Engineer: How does a small helical binder cover exposed tryptophans and leucines while satisfying the polar backbone between them? That is the problem on snaclec alboaggregin-B subunit beta, from Trimeresurus albolabris.

Target: DCPSDWSSYDLYCYKVFQQRMNWEDAEQFCRQQHTGSHLLSFHSSEEVDFVVSKTLPILKADFVWIGLTDVWSACRLQWSDGTELKYNAWTAESECIASKTTDNQWWTRSCSRTYPFVCKLEV

Starting minibinder: GLSEYTIDELIIMLVLRHRRIKYLLKKNNDAEDTGEYDPADQKELVKLAIMFQEYFAAYKAKQ

Folding the sequences together gives this model.
Amino acid sequence: DCPSDWSSYDLYCYKVFQQRMNWEDAEQFCRQQHTGSHLLSFHSSEEVDFVVSKTLPILKADFVWIGLTDVWSACRLQWSDGTELKYNAWTAESECIASKTTDNQWWTRSCSRTYPFVCKLEV
Amino acid sequence: GLSEYTIDELIIMLVLRHRRIKYLLKKNNDAEDTGEYDPADQKELVKLAIMFQEYFAAYKAKQ
Repeated sequence: DCPSDWSSYDLYCYKVFQQRMNWEDAEQFCRQQHTGSHLLSFHSSEEVDFVVSKTLPILKADFVWIGLTDVWSACRLQWSDGTELKYNAWTAESECIASKTTDNQWWTRSCSRTYPFVCKLEV
Repeated sequence: GLSEYTIDELIIMLVLRHRRIKYLLKKNNDAEDTGEYDPADQKELVKLAIMFQEYFAAYKAKQ
């Protein structure tokens, strides 16, 4: 069962938040709403289509934040011998992923920009 | 299954997927001025993101 005001799809609950926050604050906001809630992630193309249908009628912004993984904040992958992965792409943390509300293509945007976002919760 | 991969193998898979995702996102950003987006790129991005999340979950499970 989903919380009040959350939309249900498969085993997950979703809610659009029109408040504009930077990516990190949006992720933390999701975590504070319910145990196990995070910024939107995807497990299928059908899930993407469902979320699109819920966001387009409501949003007034050009972009909405999405969560790909915690990798941006976890630029600290470790090899089995305990040494850290040195990989230049992890050090360019100023880029986060947003969905453009008009065509649902994914773009990189500075993580400091503020956009509305979608929280996802597994029941 | 993913449980058979070692930590090091999962890291390699994560890096390869991240590199491709970054390339496709840069391609989209570069097309911003022209507005010429390839819908096939978006389908690939979604598939890559799903795969990345699965590998990352497997990596975390071995921590």

Analyst: The structures and the direction of each binding change are computed, with no measurement to confirm them. Substitutions always refer to the binder, and each round builds on the best design so far.

Engineer: What does I7K do? In helix 1, I7 only grazes target Q78, W79 and S80.

Analyst: Predicted binding is about the same, so I7 stays. The lysine hydrogen-bonds to the target's Q78 backbone, perhaps gaining little over bonding to water.

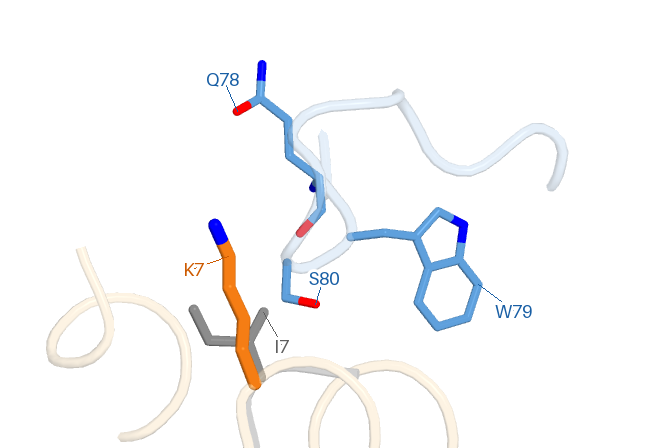
I7K near target Q78, W79 and S80, with the old side chain gray, the new one orange and target residues blue. Dashes in these pictures mark polar contacts in a single prediction; the discussion ignores those that don't recur across predictions.

Engineer: And E4D/N28R/E36G? Both glutamates sit in loops without lasting target contact, while N28 in helix 1 bonds to the target's W106 backbone.

Analyst: Predicted affinity increases, and all three carry forward. R28 keeps that bond, adds one to target Q105, and lies against Q105 and W107. Arginine's reach plausibly explains the gain, though no substitution is isolated.

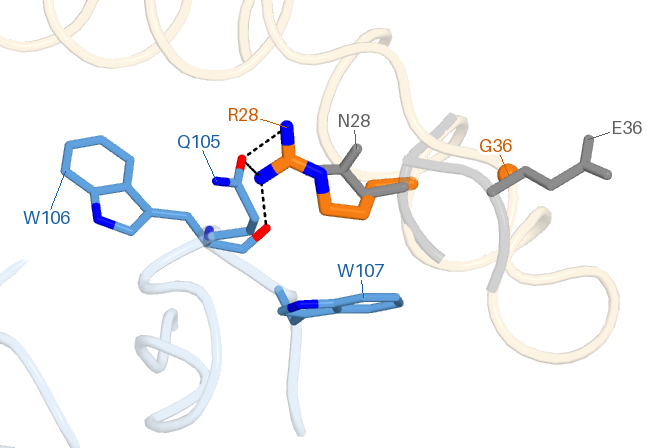
N28R and E36G with target Q105, W106 and W107.

Engineer: What about V15I/Y37G? V15 in helix 1 touches target Y87, and loop residue Y37 rests against target Q105.

Analyst: Computed binding goes down slightly, so neither is kept. I15 reaches target L85 as well as Y87, but G37 loses the loop's contact, which may outweigh that gain.

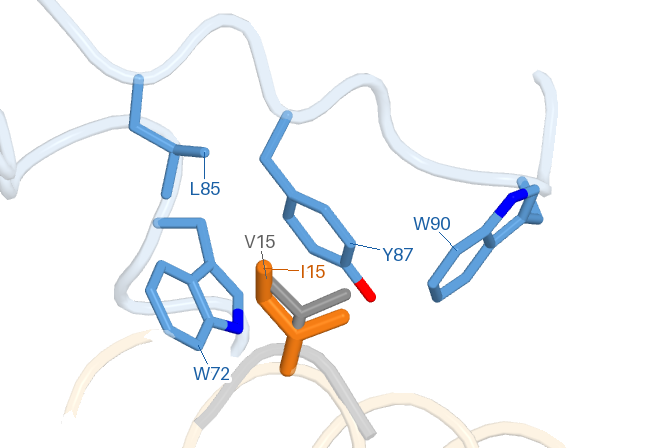
V15I among target W72, L85, Y87 and W90.

Engineer: Suppose Y37L alone replaces that ring beside target Q105?

Analyst: Predicted binding is weaker, and Y37 stays. Leucine still meets Q105, but binder R19 loses target Y87, and binder N29 fits less closely against target T108. A flat ring may support this loop better.

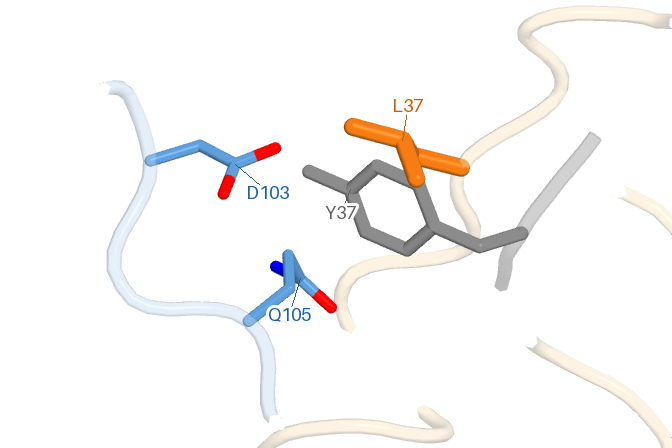
Y37L beside target D103 and Q105.

Engineer: In helix 2, V46 touches target V48 and W106. How does V46I fare?

Analyst: It is predicted to be helpful and joins the best design so far. Isoleucine keeps both contacts and reaches target S45, so its extra carbon probably fills spare room.

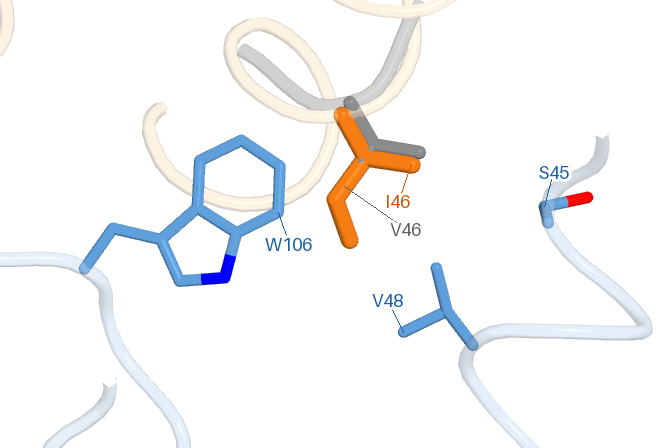
V46I with target S45, V48 and W106.

Engineer: What of R17Y/R28N/I46V? R17 in helix 1 has no regular target partner, R28 engages target Q105, W106 and W107, and I46 meets target S45, V48 and W106.

Analyst: Predicted affinity decreases sharply, and the set is dropped. No reliable binding arrangement emerges, so contacts cannot explain it. Two substitutions restore starting residues, which may cost earlier gains, but R17Y could also contribute.

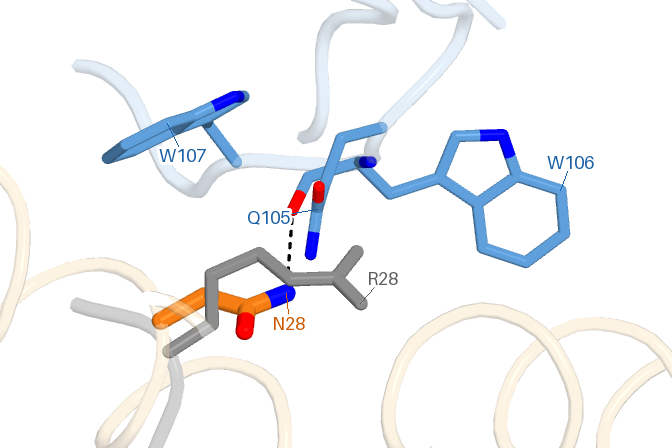
R28N with target Q105, W106 and W107.

Engineer: And A49M/I50Y in helix 2? A49 sits against target L68 and W106, and I50 against target H43 and S44.

Analyst: Predicted binding is probably weaker, so both are set aside. M49 trades W106 for target V71, and Y50 loses S44. The larger side chains may fit this stretch less well.

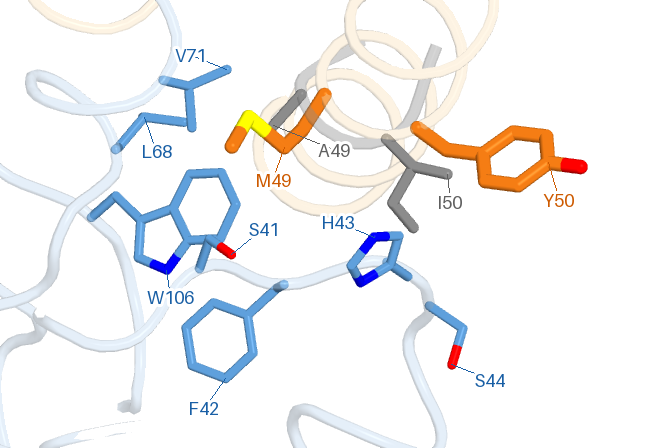
A49M and I50Y near target H43, S44, L68, V71 and W106.

Engineer: K22 in helix 1 has no persistent target contact. Does K22Q matter?

Analyst: It is predicted to be harmless, but brings no gain and is not kept. Glutamine merely brushes target W72, suggesting that neither side chain contributes much.

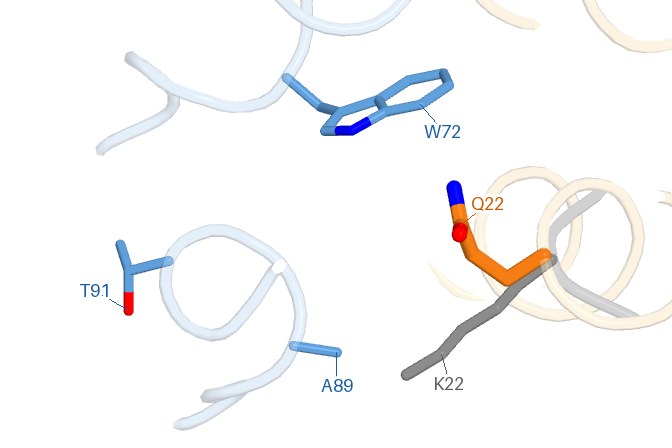
K22Q near target W72, A89 and T91.

Engineer: What happens with I11Y/F52W? I11 in helix 1 touches target L77, W79 and L85, while F52 in helix 2 touches target V71, W72, C75 and W90.

Analyst: Computed binding hardly moves, and neither is adopted. Y11 retains only L77, W52 only V71, and binder D8 loses its bonds to target S80. New contacts, including a salt bridge from binder K22 to target E95, may compensate.

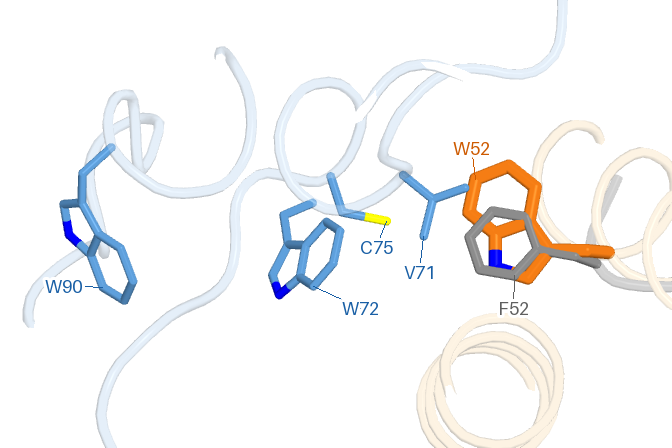
F52W among target V71, W72, C75 and W90.

Engineer: And H18W/P39Q? H18 in helix 1 meets target W72, A89 and W90, while P39 in helix 2 skims target Q105.

Analyst: Predicted affinity is essentially unchanged, so the best design so far stands. W18 keeps both tryptophan contacts and hydrogen-bonds to target Y87, while Q39 remains peripheral. This aromatic patch seems to accept a larger ring without rewarding it.

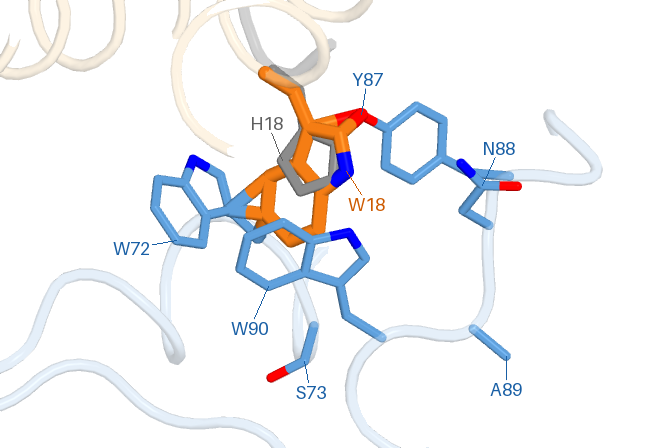
H18W with target W72, Y87, A89 and W90.

Engineer: How about V15M, where valine rests against target Y87?

Analyst: It is predicted to be very harmful, and V15 stays. The complex has no dependable modelled arrangement. Since the round containing isoleucine costs little, I infer that this position prefers a compact, branched side chain to a long, flexible one.

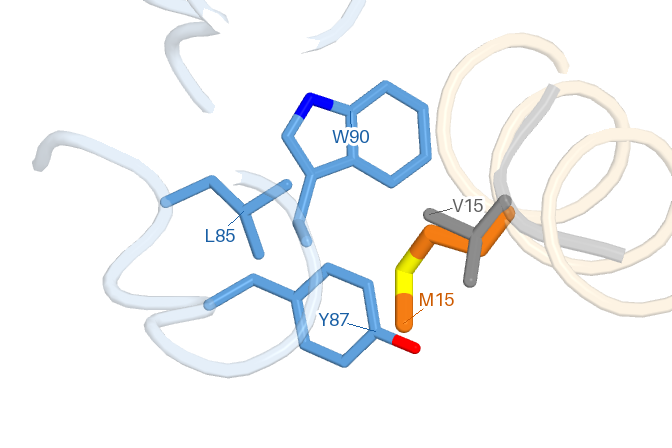
V15M near target L85, Y87 and W90.

Engineer: What about D38S/F56R? Loop residue D38 grazes target Q105, and F56 in helix 2 lies against target C75 and L77.

Analyst: Predicted binding is much stronger, and both carry forward. S38 still only grazes Q105, while R56 touches target V71 and hydrogen-bonds to its backbone. Arginine may suit this spot by combining a greasy stem with a polar tip, although its effect is not separated from serine's. The gain comes despite binder R28 losing its bond to target W106.

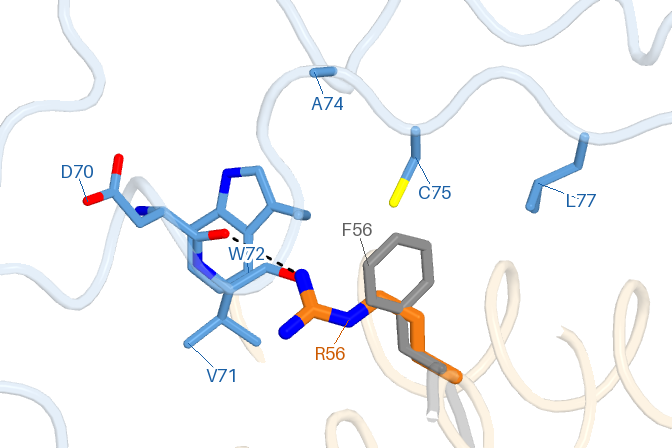
F56R near target D70, V71, C75 and L77.

Engineer: And I11V/N29D? I11 touches target L77, W79 and L85, while N29 in helix 1 rests against target T108 and bonds to its backbone.

Analyst: Computed binding goes down steeply, so both are discarded. V11 loses L85, as does binder V15, while D29 still bonds to T108. Thinner hydrophobic cover or the new negative charge could be responsible.

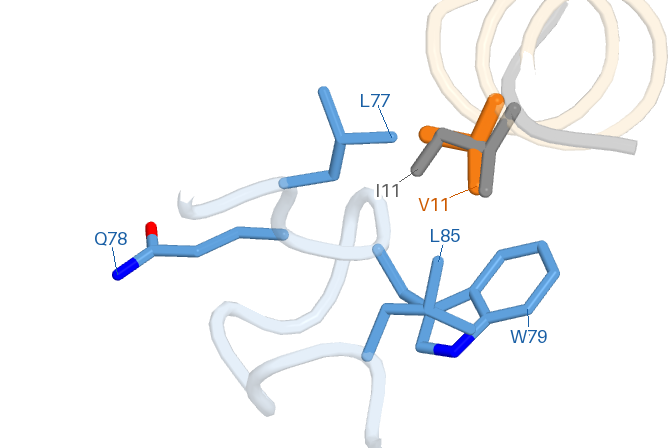
I11V among target L77, W79 and L85.

Engineer: What does I7Y/H18I/F52L do? I7 skims target Q78, W79 and S80. H18 now meets target W72, Y87, A89 and W90, bonding to Y87, and F52 meets target V71, W72 and W90.

Analyst: Predicted affinity decreases greatly, and none is kept. There is no trustworthy placement from which to read contacts. Removing two rings from the target's aromatic patch is a plausible cause, but I7Y cannot be excluded.

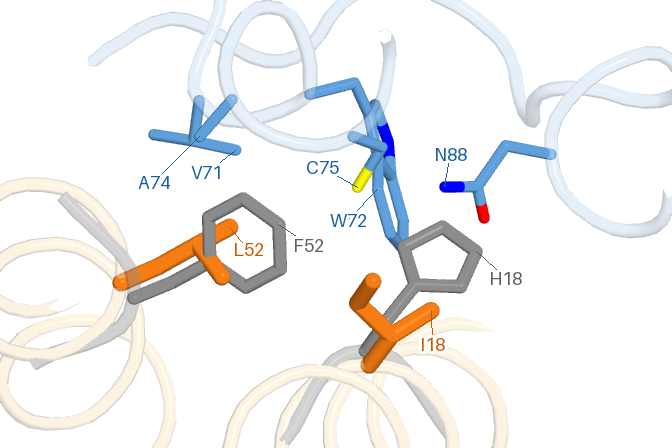
H18I and F52L near target V71, W72 and C75, with the old binder laid onto the new pose.

Engineer: And I11V/N29S/R56Y? I11 covers target L77, W79 and L85, while N29 and R56 bond to the backbones of target T108 and V71.

Analyst: Predicted binding is far weaker, so the set is rejected. V11 keeps only W79, and S29 bonds to T108's side chain instead. Y56 lies against target C75 and L77, as phenylalanine does. Lost backbone bonds and reduced hydrophobic contact may both matter.

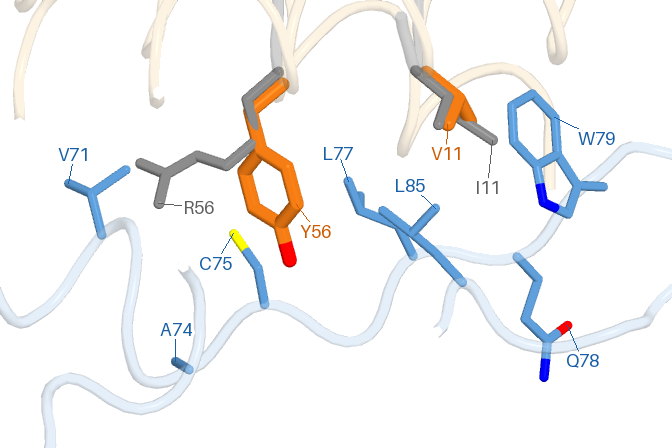
I11V and R56Y with target V71, C75, L77, W79 and L85.

Engineer: Which design comes out best overall?

Analyst: The one carrying E4D/N28R/E36G/D38S/V46I/F56R: GLSDYTIDELIIMLVLRHRRIKYLLKKRNDAEDTGGYSPADQKELIKLAIMFQEYRAAYKAKQ

Its predicted binding is far stronger than the starting design's, with moderate confidence in the modelled interface.

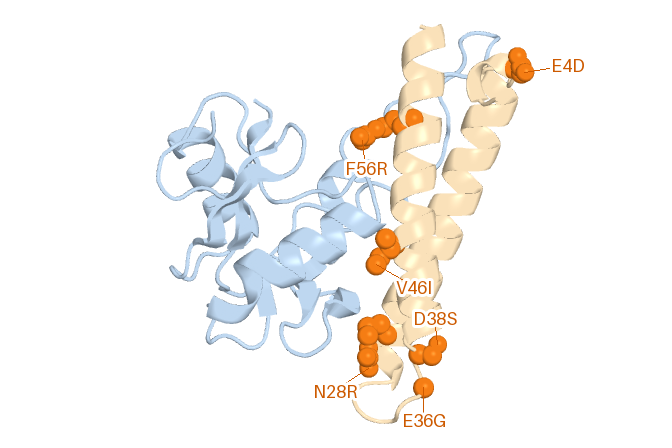
The final complex, with the target pale blue, the binder pale orange and side chains that differ from the start as orange spheres.

Engineer: So what does this target want from a binder?

Analyst: The predictions favor closely fitted hydrophobic side chains. Binder I11 and V15 cover the target's L77, W79, L85 and Y87, while rings at binder 18 and 52 meet target W72 and W90. Binder L25, L45, I46 and a small A49 surround target W106, and isoleucine at 46 is the only gain shown in isolation.

They also favor polar groups that reach the target's backbone, from binder D8, N29, Q42, Q53 and R56. Arginine at 28 and 56 looks useful, though each arrives with other substitutions. They disfavor methionine at 15 and losing the ring at 37. Less certainly, because the substitutions come in groups, they disfavor shortening I11, enlarging 49 and 50 together, or removing both rings at 18 and 52.